Side-chain replacements in a nanobody designed against a DUF3617 domain protein

The target was a DUF3617 domain-containing protein from Erythrobacteraceae.

Target sequence: MQKTAITIAALIGLSACSQGPAEDEILPGNWKMSAGMTEVQVPGATEEQAAMFKEMAGQMSSQEQCVAEDETKLDPDELTQVFAQAGECEVGEFDFSDGKIAGSLTCSIGGSTSEIAITGTVSPESFMMSAATEVLEDNFPEGKANVTMVVKGERIGDC

Starting nanobody, numbered sequentially along the chain like the target: QVQLQESGGGLVQPGGSLRLSCTASESNIIILFMGWYRQISGKERELVARIYPIINLTDYSDSVKGRFTITRDNTKNTVYLQMNSLKRGDTAVYYCNAHVMRAVRARLIWGQGTQVTVSS

Co-folded model of the target and the binder:
Amino acid sequence: MQKTAITIAALIGLSACSQGPAEDEILPGNWKMSAGMTEVQVPGATEEQAAMFKEMAGQMSSQEQCVAEDETKLDPDELTQVFAQAGECEVGEFDFSDGKIAGSLTCSIGGSTSEIAITGTVSPESFMMSAATEVLEDNFPEGKANVTMVVKGERIGDC
Amino acid sequence: QVQLQESGGGLVQPGGSLRLSCTASESNIIILFMGWYRQISGKERELVARIYPIINLTDYSDSVKGRFTITRDNTKNTVYLQMNSLKRGDTAVYYCNAHVMRAVRARLIWGQGTQVTVSS
């Protein structure tokens, strides 16, 4: 029976016009989602402090999440909220062409304006996004750290 | 949907201490930051303390530095605000908030607030 057997194939085949997600979408299903930092630079840090911060880099928080059909779009406004940790930020331009993510946000921190670049990759079954950002912390030698935050996901099956 | 459960408020004398707690209701989310704002009567909400678990940093307003400490339970989606050396000016409704990531969506959520009253 075409409708029952083809409902899955229609999502893949008859919307041939749309059997995979758009370039800004992922597939629904069970995903391993992770976030963490891959680089931490603390200006003014001693060699011992720098080694300690290097050990902090690469730690990832991971969760398995069921991504529903209405949760599949990479929305620039929501992505900006993921990376805008220290300041007031406005979404800039985002592009999702050719399996690549290139985006920006413009943030005001302490009266200074800076542009944060978001780069990454996306396919129907995986994504990765990273951004270098500045965080303010009085306990650091120069009151700040530069961090590279990573958010990524990989589809691991059906829910 | 994710909800925040706050506790620990109450009445305390100046110089006293209180410990607030806040727990996110779902376990399969990633916390980008979690923390506390307060609203002094007749004023806008202001930051008190915030923790960014992924980058392992904390952020405090100047008015509470040295007196308040935010910590996180590594085994739960829970944060605590230890409030020491309380002053009458700390009287406010304290709101937990959290910025959570689920799927490719991020949401800022707020608790319902808990009253802290510093009075003799």
């Amino acid at each position: 029976m075409q409708k029952t057997a083809i409902t899955i194939a229609a999502l893949i085949g008859l919307s041939a016009c749309s059997q995979g997600p758009a370039e800004d979408e992922i597939l629904p299903g069970n995903w391993k989602m992770s976030a963490g930092m891959t680089e931490v630079q603390v200006p003014g840090a001693t060699e011992e402090q720098a080694a300690m911060f290097k050990e902090m880099a690469g730690q990832m928080s991971s969760q398995e999440q069921c991504v529903a059909e209405d949760e599949t779009k990479l929305d620039p406004d929501e992505l900006t909220q993921v990376f805008a940790q220290a300041g007031e930020c406005e979404v800039g331009e985002f592009d999702f062409s050719d399996g690549k993510i290139a985006g920006s946000l413009t943030c005001s921190i302490g009266g200074s304006t800076s542009e944060i670049a978001i780069t990454g990759t996306v396919s129907p079954e995986s994504f990765m996004m990273s951004a270098a950002t500045e965080v303010l912390e009085d306990n650091f030698p120069e009151g700040k750290a530069n961090v590279t935050m990573v958010v990524k996901g990989e589809r691991i099956g059906d829910c | 949907q994710v909800q925040l459960q706050e506790s620990g408020g109450g009445l305390v004398q100046p110089g006293g201490s209180l410990r607030l707690s806040c727990t996110a209701s779902e376990s399969n989310i990633i916390i980008l930051f979690m923390g506390w704002y307060r609203q002094i009567s007749g004023k806008e909400r202001e930051l008190v303390a915030r923790i960014y678990p992924i980058i392992n940093l904390t952020d405090y307003s100047d008015s509470v530095k040295g007196r308040f400490t935010i910590t996180r339970d590594n085994t739960k989606n829970t944060v605590y605000l230890q409030m020491n050396s309380l002053k009458r000016g700390d009287t406010a409704v304290y709101y937990c908030n959290a910025h959570v990531m689920r799927a490719v969506r991020a949401r800022l959520i707020w608790g319902q607030g808990t009253q802290v009253t510093v009075s003799s």

All structures and binding effects described here were predicted by computation, not measured in a laboratory.

1. The I30V change seemed to hurt predicted binding badly relative to the template, the best design so far and at this point the starting nanobody. In CDR1, I30 had rested against target M33, S34 and Q63. With valine, the binder could not be placed reliably. Valine is only one carbon smaller, which suggests that this site needed the reach of a larger hydrophobic side chain.

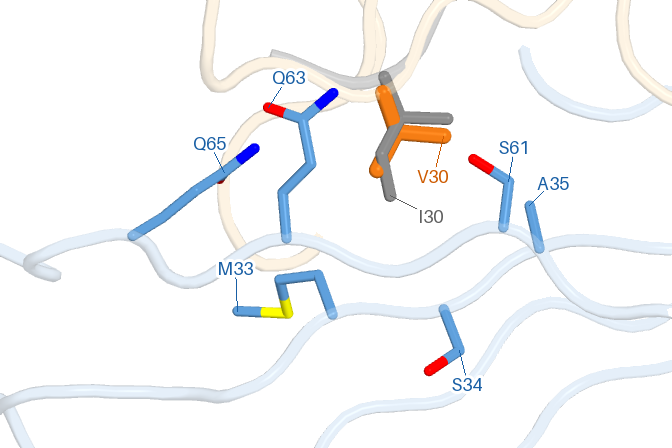
I30V beside target M33, S34, A35 and Q63, with the old side chain gray, the new one orange and target residues blue. These views use one predicted model apiece and draw its polar contacts as dashes; the text goes by what most predictions agree on, which may be fewer bonds.

2. Per the model, binding after I55E moved neither up nor down appreciably, and the template was kept. The CDR2 isoleucine had touched target M37, whereas the glutamate found no lasting partner. Binder I54 moved from target A35 and G36 to M37, and binder I29 gained a backbone hydrogen bond to target Q63. These adjustments may have offset the loss.

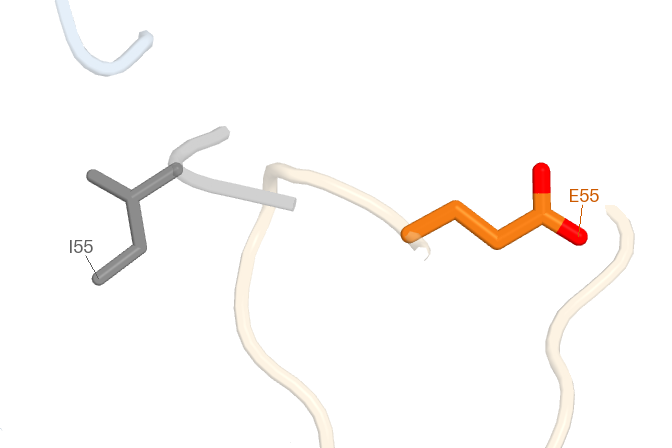
I55E, with the old binder laid onto the new pose and no target residue near enough to draw.

3. M101H left the nanobody a much weaker binder in the prediction. The CDR3 methionine had nestled against target V82 and V151, and the histidine variant had no dependable binding pose. A flexible, nonpolar chain probably suited these valines better than a rigid, polar ring.

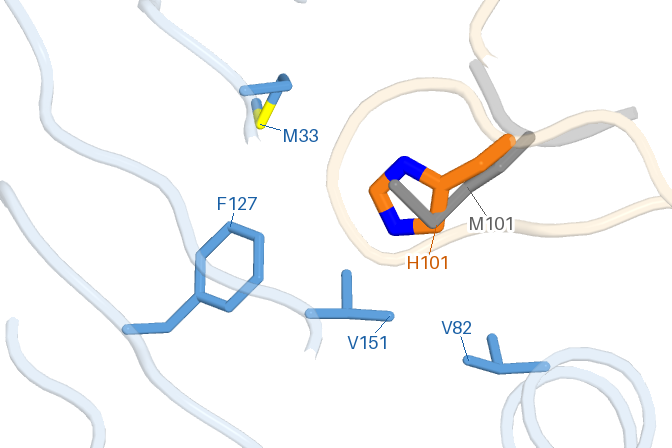
M101H among target M33, V82, F127 and V151.

4. H99Y yielded a binder predicted to grip the target far less firmly than the template did. In CDR3, H99 had leaned on target Q81 and hydrogen-bonded to its backbone. Tyrosine still touched and hydrogen-bonded to Q81, but no longer through the target's backbone. The longer ring may have been unable to make that bond, though this small change in contacts hardly explains so large a loss.

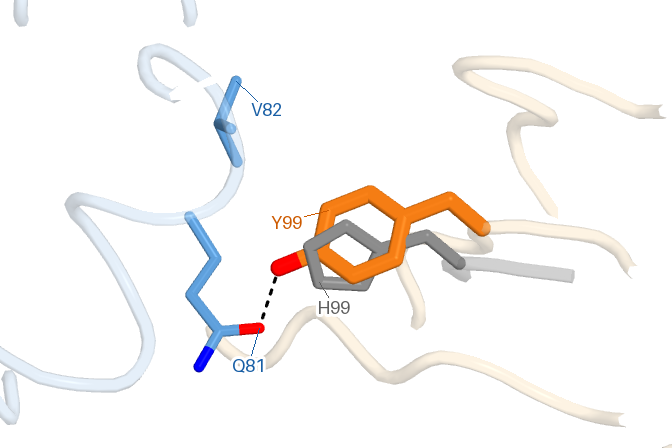
H99Y next to target Q81 and V82.

5. Relative to the template, L57S was predicted to bind about the same and was not adopted. This CDR2 position traded a hydrophobic contact with target F140 for a hydrogen bond to target E137. In CDR3, A103 and V104 also picked up target E71 and I26, respectively. Gains and losses apparently balanced.

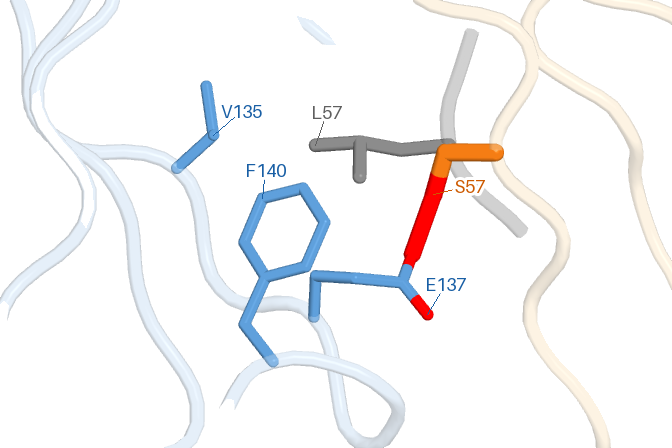
L57S near target V135, E137 and F140.

6. The Y52S variant was predicted to bind tighter and became the template. The CDR2 tyrosine had only grazed target Q85 and A86, and serine made no consistent contact. Instead, binder R50 met target Q85, binder I55 reached target M149, and binder I29 formed a backbone hydrogen bond to target Q63, while I30 and H99 gave up some contact. Removing a bulky, little-used ring may have let the surrounding loops settle better.

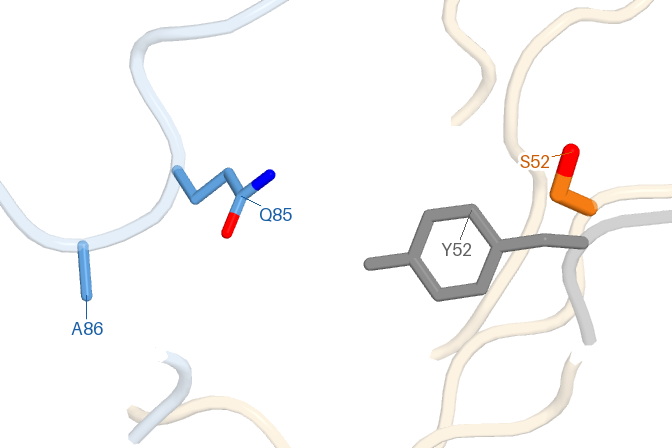
Y52S beside target Q85 and A86.

7. The I30F/L32F/I55E change seemed to help predicted binding, and all three replacements entered the template. In a shifted pose, F30 covered target S34 and Q63 as well as M33 and A35. Where L32 had touched only target V82, F32 also reached A35, F83, M149 and V151. E55 gave up the isoleucine's contacts with target M37 and M149. The aromatic rings plausibly filled a broad hydrophobic surface, but no single replacement can be credited, since they arrived together.

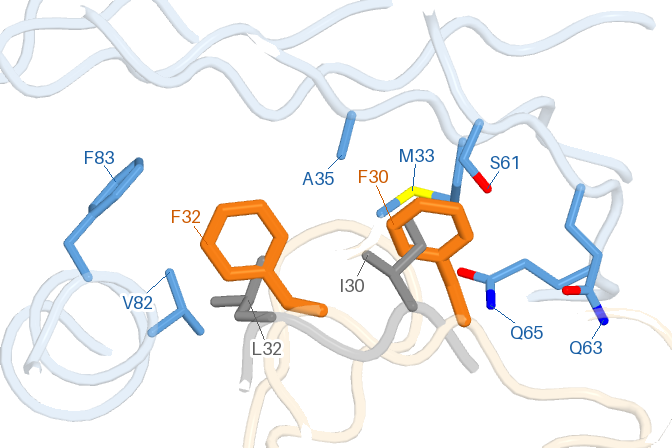
I30F and L32F among target M33, A35, Q63, V82 and F83.

8. Per the model, binding after L57R moved sharply downward. In the current template, L57 lay against target M37 and M149. Arginine instead touched target V135, hydrogen-bonded to the backbone of L136 and formed a salt bridge with E137. The binder shifted, and its N28 lost contact with target Q65 and C66. Since serine had been tolerated in an earlier template, the trouble may have been accommodating a long, charged side chain rather than polarity itself. A new salt bridge did not guarantee a gain.

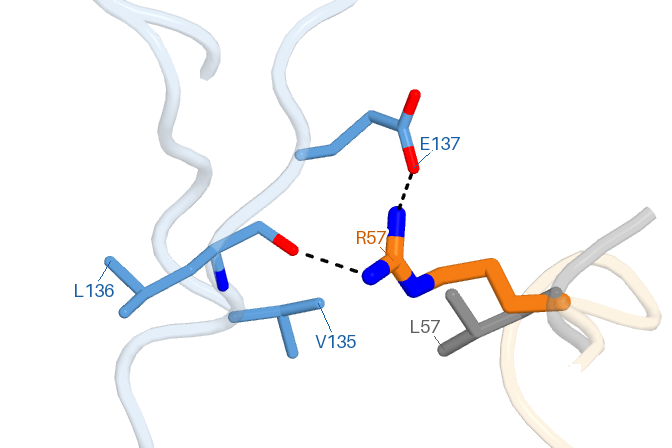
L57R near target V135, L136 and E137, with the old binder laid onto the new pose.

9. H99L left the nanobody a weaker binder, as computed. Leucine kept the histidine's contact with target V82, but its side chain could not hydrogen-bond to the backbone of Q81. The binder repositioned, gaining contacts at target Q85 and A86 while its F32 came away from target V82, F83 and V151. The histidine's bond may therefore have helped hold F32 on that hydrophobic patch.

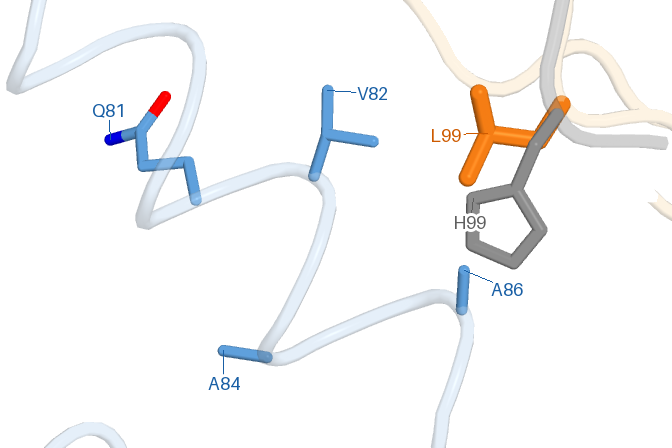
H99L near target Q81, V82, A84 and A86.

10. S52Y yielded a binder predicted to hold the target far less firmly. The restored tyrosine pressed against target M149, which serine had only brushed, and binder L57 lost its own contact with that methionine. The ring seems to have crowded out a useful neighbor. Together with variant 6, this showed that the predictions preferred serine here in two different templates.

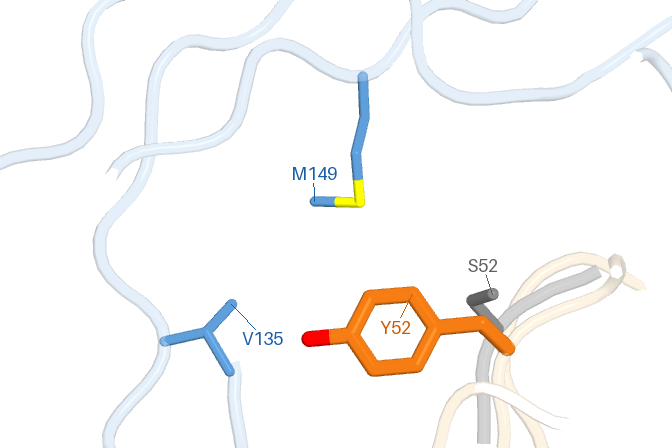
S52Y beside target V135 and M149.

11. Relative to the template, L108N was expected to bind far worse. This CDR3 leucine had no persistent contact with the target, whereas asparagine touched target Q81. Other contacts formed too, but binder N28 lost its hold on target Q65 and C66. The contacts do not readily account for a drop of this size. Leucine may have supported the shape of CDR3 from within the nanobody.

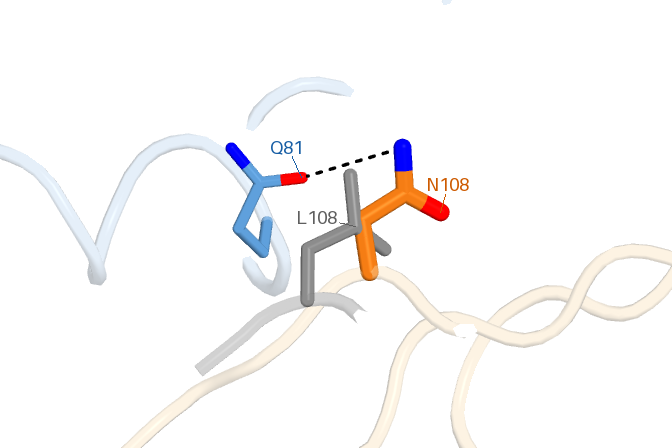
L108N next to target Q81.

12. The H99Q variant and the template were predicted to bind about equally, so histidine stayed. Glutamine preserved both the hydrogen bond to the backbone of target Q81 and the contact with V82, and binder W110 gained a contact with target A86. Tyrosine and leucine had each lost that backbone bond and fared worse, which suggests that a well-placed hydrogen-bond donor mattered more than a ring.

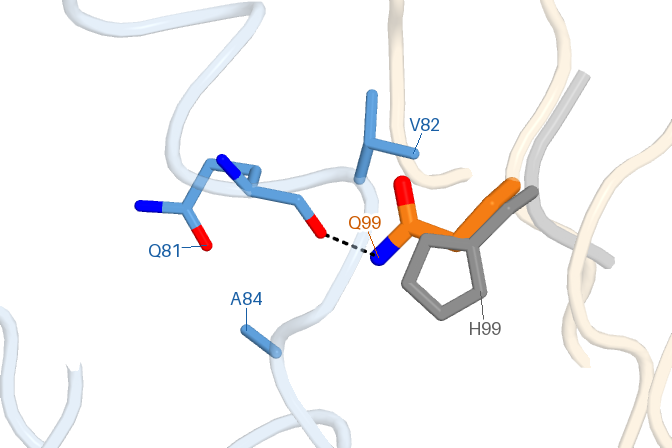
H99Q near target Q81, V82 and A84.

13. The F30I/L57R/H99L change seemed to hurt predicted binding. I30 kept target M33 and Q63 but lost S34 and A35. R57 left target M37 and M149 and only skimmed V135 to E137, while L99 touched target Q81 without the backbone bond. The effect of F30I could not be separated from the others. The loss was milder than with L57R alone, so the effects did not simply add up.

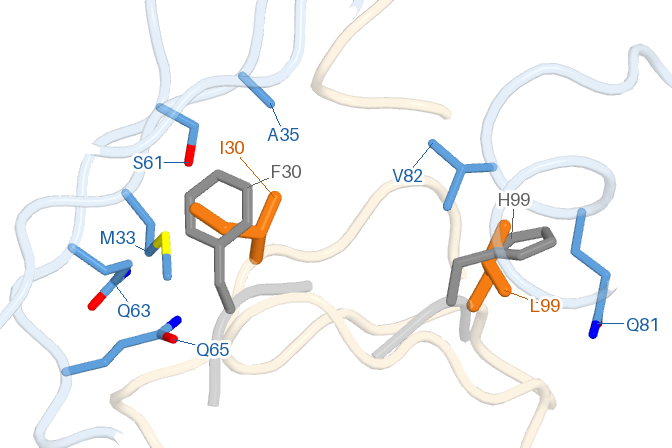
F30I and H99L with target M33, A35, Q63, Q81 and V82.

14. Per the model, binding after V104I stayed roughly level, and valine was retained. Both side chains at this CDR3 position sat against target I26, L74 and F127, and isoleucine also reached T72 and K73. The site had room for an extra carbon, but valine apparently already made the hydrophobic contacts that mattered.

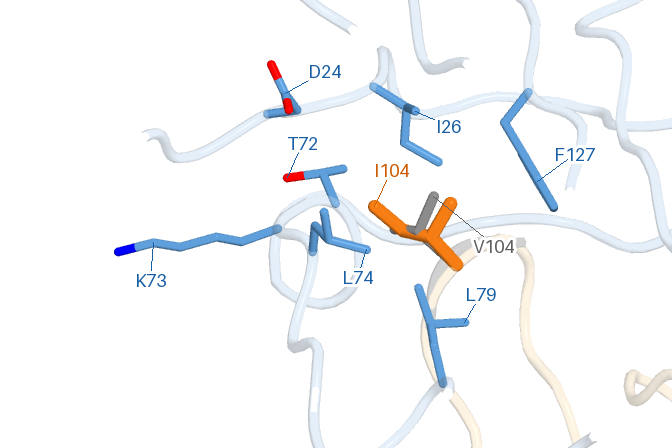
V104I among target I26, T72, K73, L74 and F127.

15. N28H/I29R/R102S left the nanobody a far weaker binder in the model. In CDR1, H28 lost the asparagine's hydrogen bond to the backbone of target C66 and only lightly met Q63 to Q65. R29 kept the backbone bond to target Q63 and formed a salt bridge with target E71, while S102 in CDR3 had just a hydrogen bond to E71 in place of the arginine's salt bridge. Binder F30 and F32 also lost some contact. Relocating the positive charge evidently did not compensate, although no one replacement can be blamed.

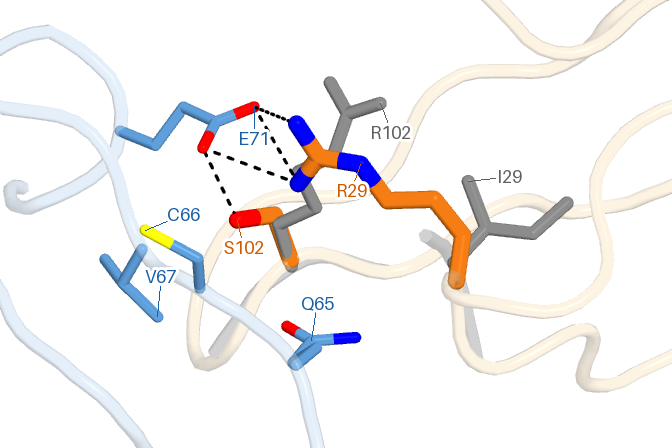
R102S and I29R near target Q65, C66, V67 and E71.

16. F30R yielded a binder predicted to grip the target far less firmly. Phenylalanine had spread across target M33, S34, A35 and Q63, and with arginine no trustworthy pose emerged. A charge was probably unwelcome on this uncharged strand surface. Taken with I30V, the result suggests that position 30 needed both bulk and hydrophobicity.

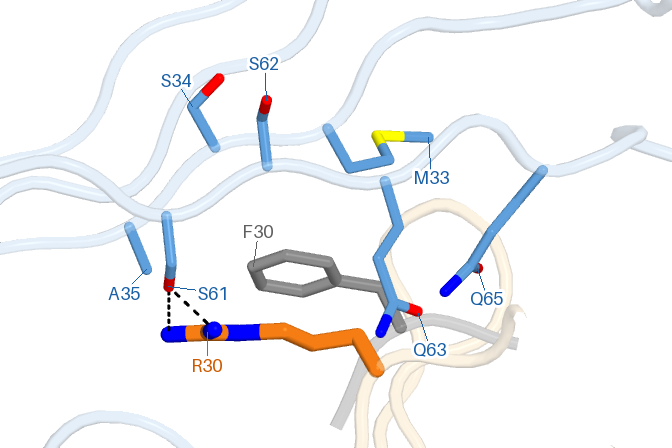
F30R beside target M33, S34, A35 and Q63.

The best design overall was variant 7, which differed from the start by I30F/L32F/Y52S/I55E. It was predicted to bind far better than the starting nanobody, with a confidently modelled interface.

Final sequence: QVQLQESGGGLVQPGGSLRLSCTASESNIFIFFMGWYRQISGKERELVARISPIENLTDYSDSVKGRFTITRDNTKNTVYLQMNSLKRGDTAVYYCNAHVMRAVRARLIWGQGTQVTVSS

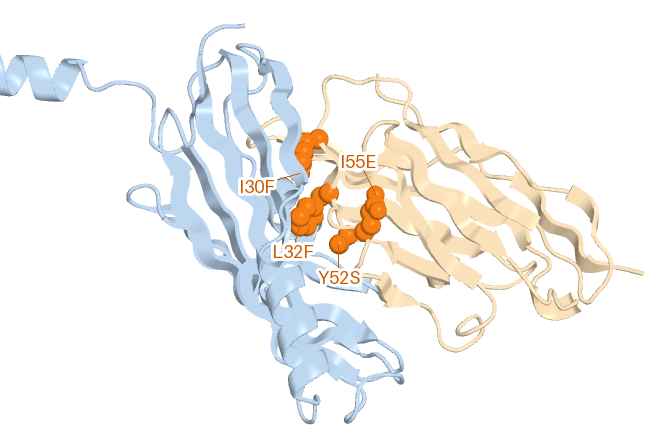
The whole final complex, with the target pale blue, the binder pale orange and the side chains that differ from the start shown as orange spheres.

Against this target, the predictions favor a hydrophobic center. Binder F30 covered the target's M33 to A35 strand, while binder F32 and M101 shared the patch around target V82 and V151. At position 104, valine or isoleucine suited target I26, L74 and F127. Around this center, they favor a hydrogen-bond donor at 99, histidine or glutamine, that can reach the backbone of target Q81. The best design also used N28 to bond to the backbone of target C66, and R102 and R105 to pair with target E71 and E78, though none of these three was tested alone.

In CDR2, the predictions favor a small residue at 52 and leucine at 57 against target M37 and M149, while position 55 tolerated glutamate. They disfavor valine or arginine at 30, tyrosine at 52, arginine at 57, tyrosine or leucine at 99, histidine at 101 and asparagine at 108. Added contacts and salt bridges tended not to pay when they came at the expense of contacts already in place.